Mutating a minibinder against Helicobacter CsbD

The target was the general stress protein CsbD from Helicobacter, or possibly one domain of it. Its binding site combined a helix, a neighbouring hydrophobic strand surface and an exposed strand edge, which a 63-residue minibinder met with a helix and a strand of its own. Every structure and effect described here came from computation, not measurement.

Target sequence: MAKDNKQIKEIWNDITEGAEVLGDKIDDYGEIIKRVKLQDGTILQLRKKSSGGARAKKEGKGGTGGSTIEIGNKKSDQTKIHNKAKENGDW

Starting binder: MSKAIIRILIRVLRYLLRLMRENPGEPVSIIIEYNGNVPFEIDKNTDEKEIEELLAEFEKELQ

Modelled complex:
């Protein structure tokens, strides 16, 4: 496992301790999206690979690789914690 | 930015500070993107004082 992805997974484990586990989703690449809900209702998602966005689309990429934590459920108000790893997370 | 997100970012930054202090010289590569649009990139060259200042700012906002 790349150290960058390990660091993201360790952050995920720390910030989601005790959270309500929600049902998994499947991303556009067929990979699992882990989802949890904190006590205050905040939704967190962990992706094995960044989904990309306007920047990735502008650069001709579908996603960048590397594990990504997404916080919040509004596209305009979302916080992301990610890295520059070339391979997907393996959790 | 909501207080819930601020609490999470505080936990993340504390984890990163601990990681860097306990593992000097090990690669770190974390990018934090949030609404307001200046990404925080944290790597082996990042001054820990910059992280501490950001933490203090978030802790103040949490009040």
């Amino acid at each position: 496992m790349a150290k960058d992805n390990k660091q993201i997974k360790e952050i995920w484990n720390d910030i989601t301790e005790g959270a309500e586990v929600l049902g998994d989703k499947i991303d556009d690449y067929g990979e699992i999206i882990k989802r949890v809900k904190l006590q205050d209702g905040t939704i967190l998602q962990l992706r094995k690979k960044s989904s990309g966005g306007a920047r990735a689309k502008k650069e001709g990429k579908g996603g960048t690789g590397g594990s990504t934590i997404e916080i919040g459920n509004k596209k305009s108000d979302q916080t992301k914690i990610h890295n520059k790893a070339k391979e997907n997370g393996d959790w | 930015m909501s207080k819930a997100i601020i609490r999470i970012l505080i936990r993340v930054l504390r984890y990163l500070l601990r990681l860097m202090r306990e593992n000097p010289g090990e690669p770190v590569s974390i990018i934090i993107e949030y609404n307001g649009n200046v990404p925080f990139e944290i790597d082996k060259n990042t001054d820990e004082k910059e992280i501490e200042e950001l933490l203090a700012e978030f802790e103040k906002e949490l009040q």

Each step mutated the binder and was compared with the parent sequence, the best design up to that point.

Step 1 was p.Ile8Phe + p.Arg11Ile + p.Glu33His. Binder Ile8 had packed against target Ile15, Leu38, Leu44 and Ile71, Arg11 had formed a salt bridge with target Asp14, and Glu33 had bonded to target Lys80 and His82. When these mutations entered the parent sequence, predicted binding declined, and they were dropped. Phe8 traded target Leu38 and Leu44 for Ile69 and Ile81, Ile11 lost the salt bridge, and His33 kept both bonds. The ring may have fitted poorly, though no mutation was isolated.

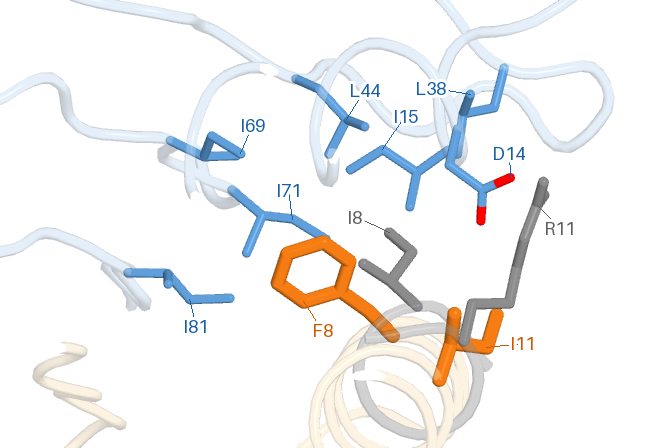
Binder p.Ile8Phe + p.Arg11Ile near target Asp14, Ile15, Leu44 and Ile71, with old side chains gray, new ones orange and target residues blue. The close-ups each come from a single predicted structure, whose polar contacts are dashed; the text goes by what most predictions agree on, which may be fewer bonds.

Step 2 was p.Val12Glu + p.Ser29Thr + p.Asn35Pro. Val12 had rested on target Ile11 and Ile81, Ser29 had made a backbone hydrogen bond to target Gln7, and Asn35 had grazed a target loop. The model indicated essentially unaltered binding, so the parent sequence stayed. Glu12 sat near the like charge of target Asp14, and Thr29 lost its bond. New packing of Thr29 on target Lys84, and Pro35 on target Asp77 and Gln78, may have compensated.

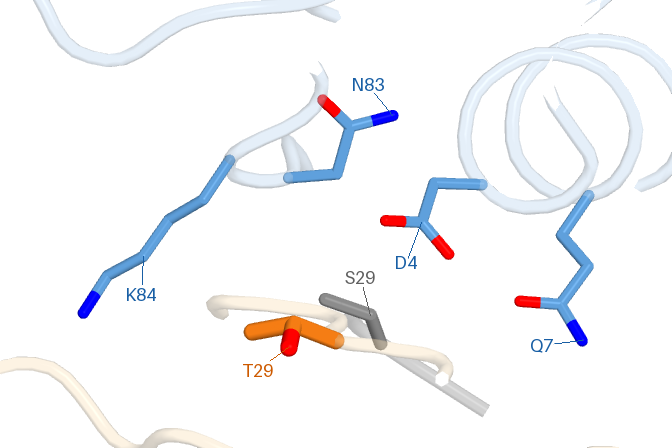
Binder p.Ser29Thr near target Asp4, Gln7, Asn83 and Lys84.

Step 3 was p.Met1Ser + p.Ile5Asn + p.Ile31Gln. Met1 had brushed target Thr79, Ile5 had packed on it, and Ile31 had paired with the target His82 backbone. Afterwards, expected affinity was on a par with the parent sequence, which was retained. Asn5 hydrogen-bonded to target Asp77 and Thr79, while Gln31 kept the pairing and added a bond to target His82. Both sites apparently accepted polar side chains that found partners.

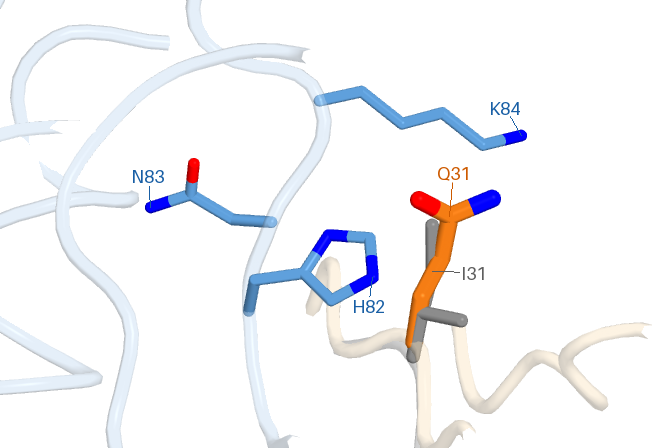
Binder p.Ile31Gln beside target His82, Asn83 and Lys84.

Step 4 was p.Ala4Leu + p.Ile31Val + p.Glu41Gln. Ala4 had scarcely reached target Asp40 and Thr42, Ile31 had lain along target His82 to Lys84, and Glu41 had formed a salt bridge with that lysine. With these introduced, predicted binding held steady, and none was kept. Leu4 packed on target Leu38 and Thr42, but binder Ile8 lost target Leu38 and Leu44, perhaps cancelling the benefit. Val31 preserved the strand pairing, and Gln41 still hydrogen-bonded to target Lys84.

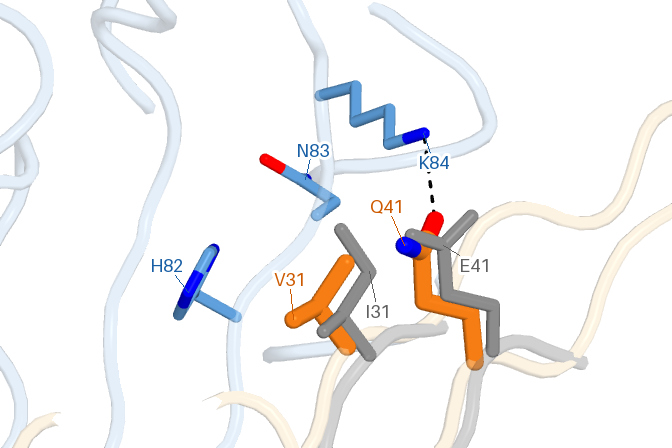
Binder p.Ile31Val + p.Glu41Gln by target His82, Asn83 and Lys84.

Step 5 was p.Ile5Val + p.Arg11Asn + p.Glu33Leu. The original residues had contacted, respectively, target Thr79, Asp14 and Ile15, and Lys80 and His82. Modelled binding came out about the same, leaving the parent sequence in place. Val5 still touched target Thr79, and Leu33 kept its backbone bond. Asn11 hardly reached target Asp14, suggesting that this salt bridge was dispensable and had not alone explained step 1.

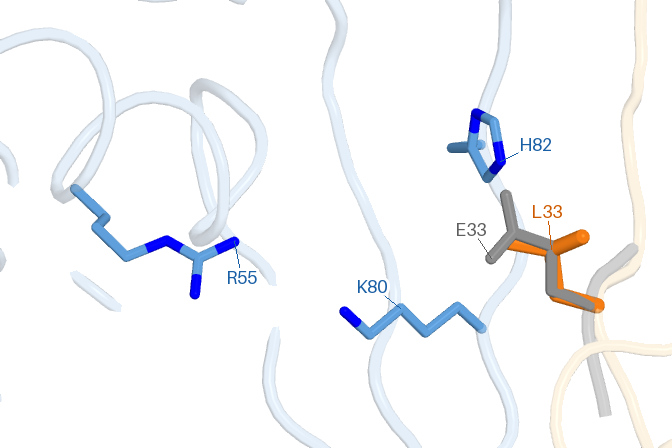
Binder p.Glu33Leu near target Arg55, Lys80 and His82.

Step 6 was p.Val12Thr + p.Leu19Met + p.Pro27Phe + p.Glu33Lys. Val12 had packed on target Ile11 and Ile81, Leu19 and Pro27 had contacted target Gln7, and Glu33 had bonded to target Lys80 and His82. The resulting binder roughly matched the parent sequence in predicted affinity and was set aside. Thr12 kept the packing, while Met19 and Phe27 made only faint contact and binder Val28 took up a bond to target Gln7. Lys33 retained just the backbone bond, which probably explained why charge reversal was tolerated.

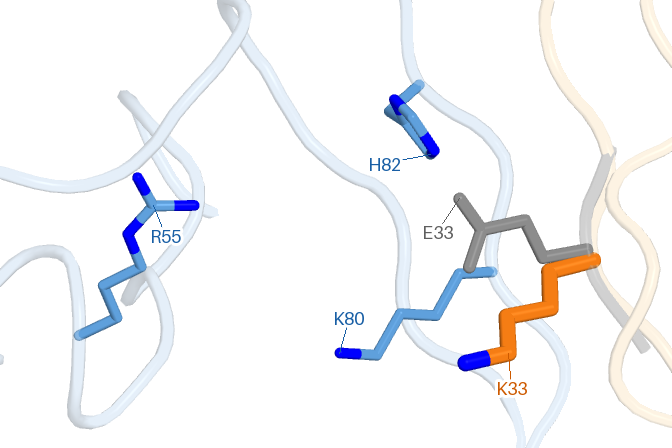
Binder p.Glu33Lys near target Arg55, Lys80 and His82.

Step 7 was p.Arg7Leu + p.Tyr34Met + p.Glu41Val. Arg7 and Glu41 had formed salt bridges with target Asp40 and Lys84, and Tyr34 had leaned on target Thr79. Once these mutations were in, computed binding stayed level, and the parent sequence stood. Both bridges disappeared, and Met34 only skimmed the threonine. Water competes for exposed charges, so these bridges may have contributed little.

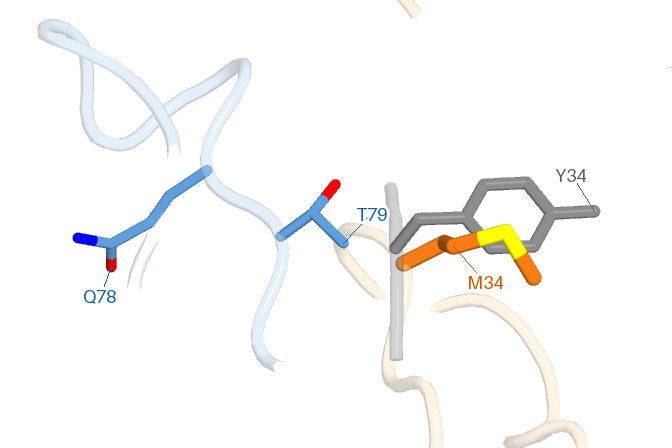
Binder p.Tyr34Met beside target Gln78 and Thr79.

Step 8 was p.Tyr15Leu + p.Glu26Gln + p.Val28Ala + p.Asn35Leu. Tyr15 had hydrogen-bonded to target Glu10 and packed on target Ile11, Glu26 had paired with target Lys3, and the other two had made marginal contacts. The prediction was for unchanged binding, and nothing was carried forward. Leu15 packed on target Ile11 and Asp14, Gln26 made a backbone bond to target Lys3, and Ala28 settled against target Lys3, Asp4 and Gln7. The tyrosine therefore seemed replaceable.

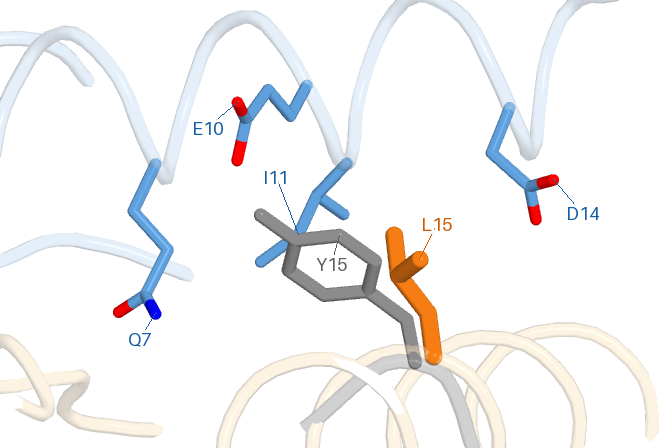
Binder p.Tyr15Leu among target Gln7, Glu10, Ile11 and Asp14.

Step 9 was p.Val28His + p.Ile30Tyr + p.Ile32Asp. Binder Ile30 had packed on target Ile8 and Ile11, while Val28 had lightly touched target Gln7, and Ile32 target Lys80 and Ile81. These mutations brought a large loss in predicted affinity and were discarded. The binder could not be placed reliably, so its new contacts were unknown. A bulky ring and a charge may have disrupted the hydrophobic face of its strand.

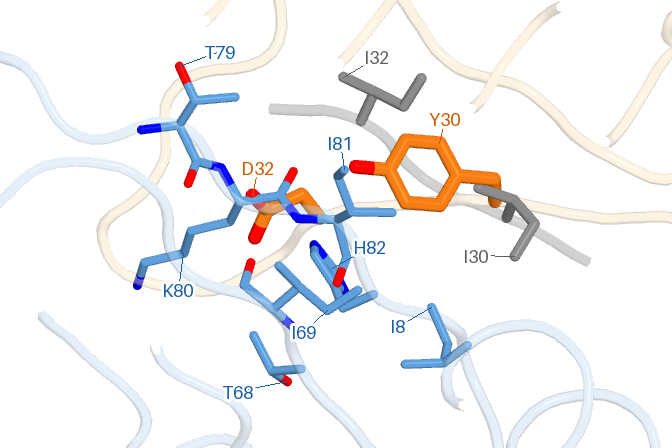
Binder p.Ile30Tyr + p.Ile32Asp, laid onto the earlier design's pose, near target Ile8, Ile69, Lys80 and Ile81.

Step 10 was p.Tyr15Pro + p.Glu26Met + p.Pro27Lys. Tyr15 had engaged target Glu10 and Ile11, Glu26 target Lys3, and Pro27 target Gln7. When the parent sequence received these, modelled binding fell, and they were rejected. Pro15 had no stable contact and Met26 lost the salt bridge, although Lys27 kept its backbone bond. Since leucine had been tolerated at position 15, helix distortion by proline was a plausible cause.

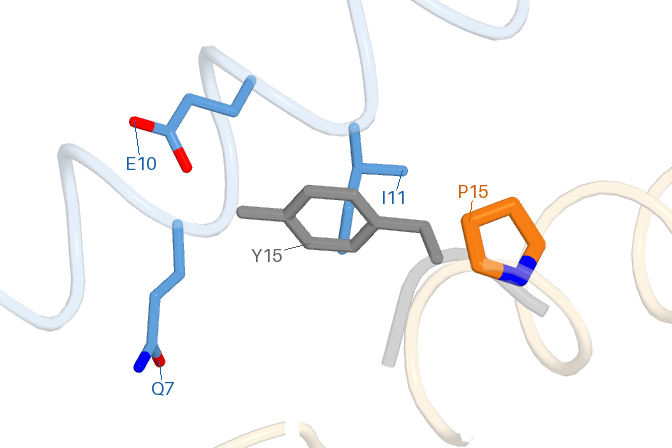
Binder p.Tyr15Pro near target Gln7, Glu10 and Ile11.

Step 11 was p.Ile8Phe + p.Val28Gln + p.Ile30Tyr + p.Ile32Trp. Binder Ile8 and Ile30 had supplied hydrophobic packing, against target Leu44 and Ile11 among others, whereas Val28 and Ile32 had made little contact. The model pointed to impaired binding, and the parent sequence remained. The binder shifted: Tyr30 left target Ile8 and Ile11, Trp32 paired with target His82, and Phe8 again reached target Ile69 and Ile81. Gln28 bonded to target Gln7, but the three aromatics probably crowded the interface.

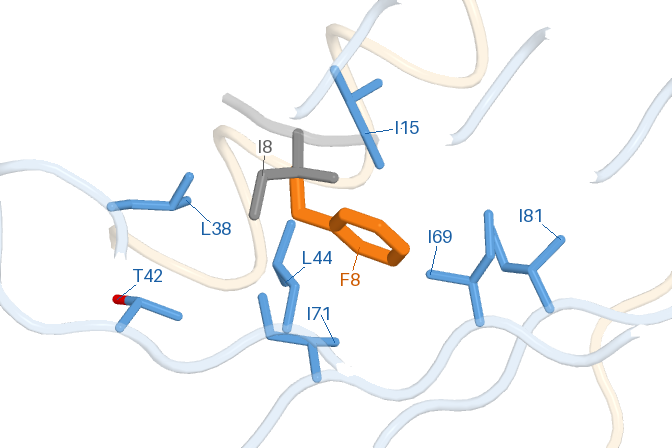
Binder p.Ile8Phe among target Ile15, Leu38, Leu44, Ile69, Ile71 and Ile81.

Step 12 was p.Val28Leu + p.Ser29Asp + p.Tyr34His. Val28 had grazed target Gln7, Ser29 had bonded to it through the backbone, and Tyr34 had packed on target Thr79. The variant gained predicted affinity and became the parent sequence. Asp29 kept its bond and added one to the target Lys84 backbone, despite lying near target Asp4. His34 hydrogen-bonded to target Thr79, and binder Asn35 to the target Gln78 backbone. Extra bonds at both ends of the strand may have secured it.

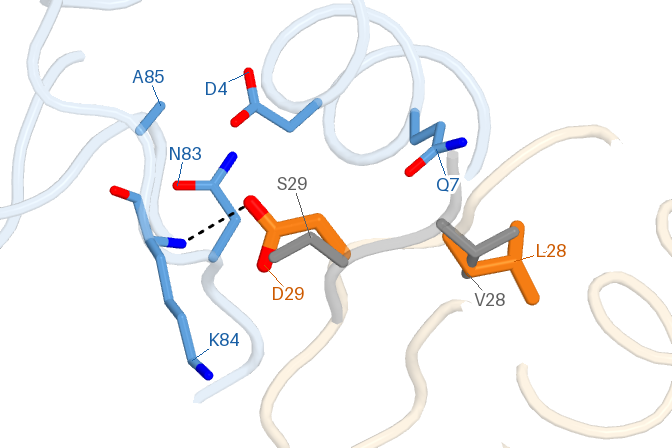
Binder p.Ser29Asp + p.Val28Leu near target Asp4, Gln7, Asn83 and Lys84.

Step 13 was p.Leu9Glu + p.Asp29Asn + p.Ile31Val. Leu9 had packed on target Thr79, Asp29 had contacted target Asp4, Gln7, Asn83 and Lys84, and Ile31 had lain along target His82 to Lys84. On their introduction, computed binding weakened, and they were not kept. Glu9 hydrogen-bonded to target Thr79, Asn29 bonded to target Asp4 but lost target Lys84, and binder Ile30 left target Ile11. Val31 had been tolerated earlier, so a charge beside the hydrophobic patch was one possible cause.

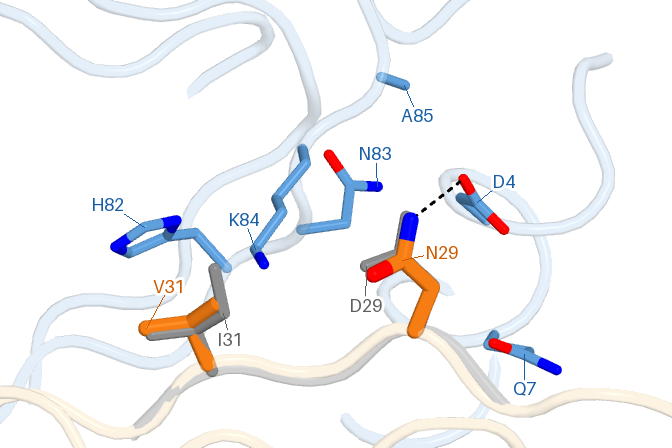
Binder p.Asp29Asn + p.Ile31Val near target Asp4, Gln7, His82 and Lys84.

Step 14 was p.Ile5Thr + p.Ile6Leu + p.Leu16Met + p.Leu19Met. Ile5 had packed on target Asp77 and Thr79, and Leu16 on target Ile11, while Ile6 and Leu19 lacked lasting contacts. The model predicted improved binding, making this the parent sequence. Thr5 touched target Ile71, Met19 reached target Gln7, and binder Ser2 bonded to target Asp77. However, Met16 loosened and binder Tyr15 and Asp29 each lost a hydrogen bond, so the contacts did not clearly explain the gain.

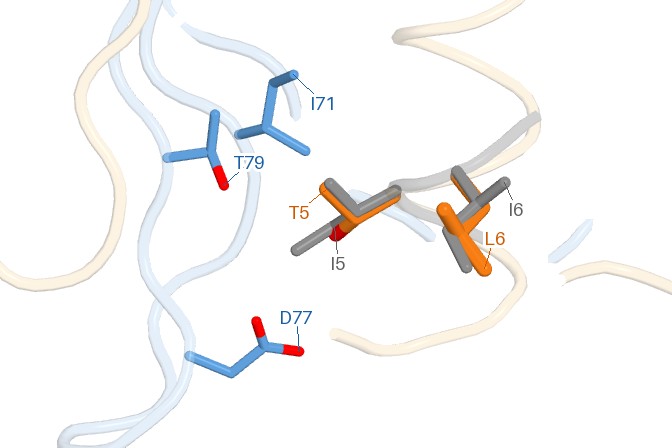
Binder p.Ile5Thr + p.Ile6Leu near target Ile71, Asp77 and Thr79.

Step 15 was p.Ile8Val + p.Tyr15Ser + p.Asp29Asn. Binder Ile8 had packed on target Leu38 and Ile71, Tyr15 on target Glu10, Ile11 and Asp14, and Asp29 had retained its backbone bond to target Gln7. Afterwards, expected affinity exceeded that of the parent sequence, and all three were carried forward. Val8 packed on target Leu44 and Ile71, Ser15 hydrogen-bonded to target Asp14, and Asn29 to target Asp4. Binder Arg18 formed salt bridges with target Glu10 and Asp14, perhaps using space vacated by the tyrosine, as Arg11 gave up its bridge. Asn29 had also featured in step 13, so its own contribution remained uncertain.

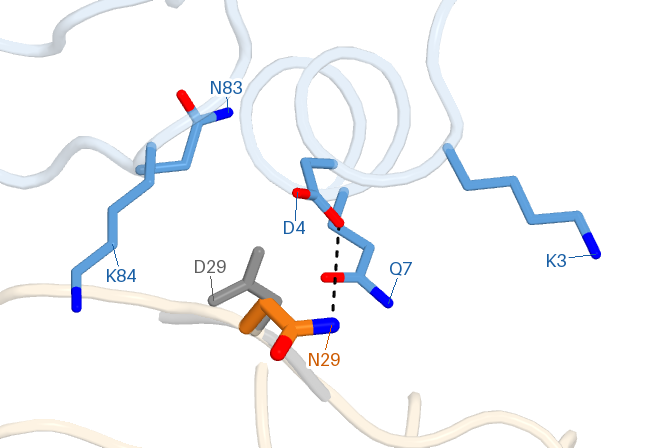
Binder p.Asp29Asn near target Lys3, Asp4, Gln7, Asn83 and Lys84.

Step 16 was p.Val12Thr + p.Glu48Met + p.Leu62Ala. Val12 had packed on target Ile11, Ile15 and Ile81, while the other two, in the binder's second helix, had no persistent target contact. With these added, predicted binding held steady, and the parent sequence was kept. Thr12, similar in shape to valine, retained target Ile11 and Ile81, and the other positions stayed out of contact.

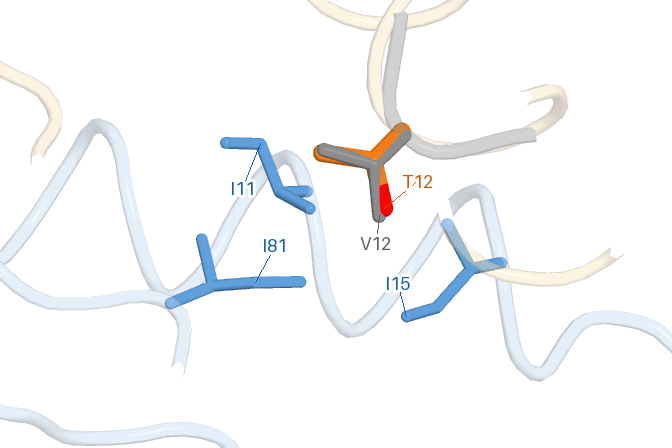
Binder p.Val12Thr among target Ile11, Ile15 and Ile81.

The best design came from step 15 and combined the mutations of steps 12, 14 and 15. Its interface was modelled with confidence, and its predicted binding was far better than at the start.

Final binder: MSKATLRVLIRVLRSMLRMMRENPGEPLNIIIEHNGNVPFEIDKNTDEKEIEELLAEFEKELQ

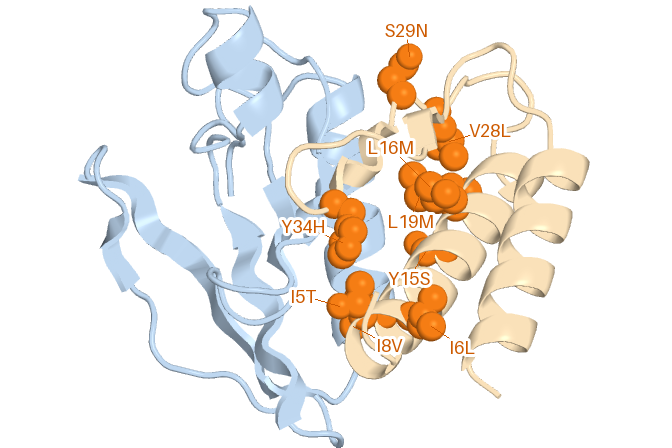
The final complex, with the target pale blue, the binder pale orange and side chains differing from the start as orange spheres.

Overall, the predictions favored compact aliphatic side chains at binder positions 8, 9, 12 and 30, covering target Ile11, Ile15, Leu44, Ile71 and Ile81. They favored backbone pairing of binder positions 31, 33 and 35 with target His82, Lys80 and Gln78, where side-chain identity mattered less. Around this core, the preferred design placed polar partners: Thr5 and His34 by target Asp77 and Thr79, Ser15 and Arg18 by target Asp14 and Glu10, and Asn29 by target Asp4 and Gln7. The salt bridges from binder positions 7 and 41 appeared optional. The features to avoid, each seen only alongside other mutations, were aromatics at binder positions 8, 30 and 32, acidic residues at 9 and 32, and proline within the contacting helix.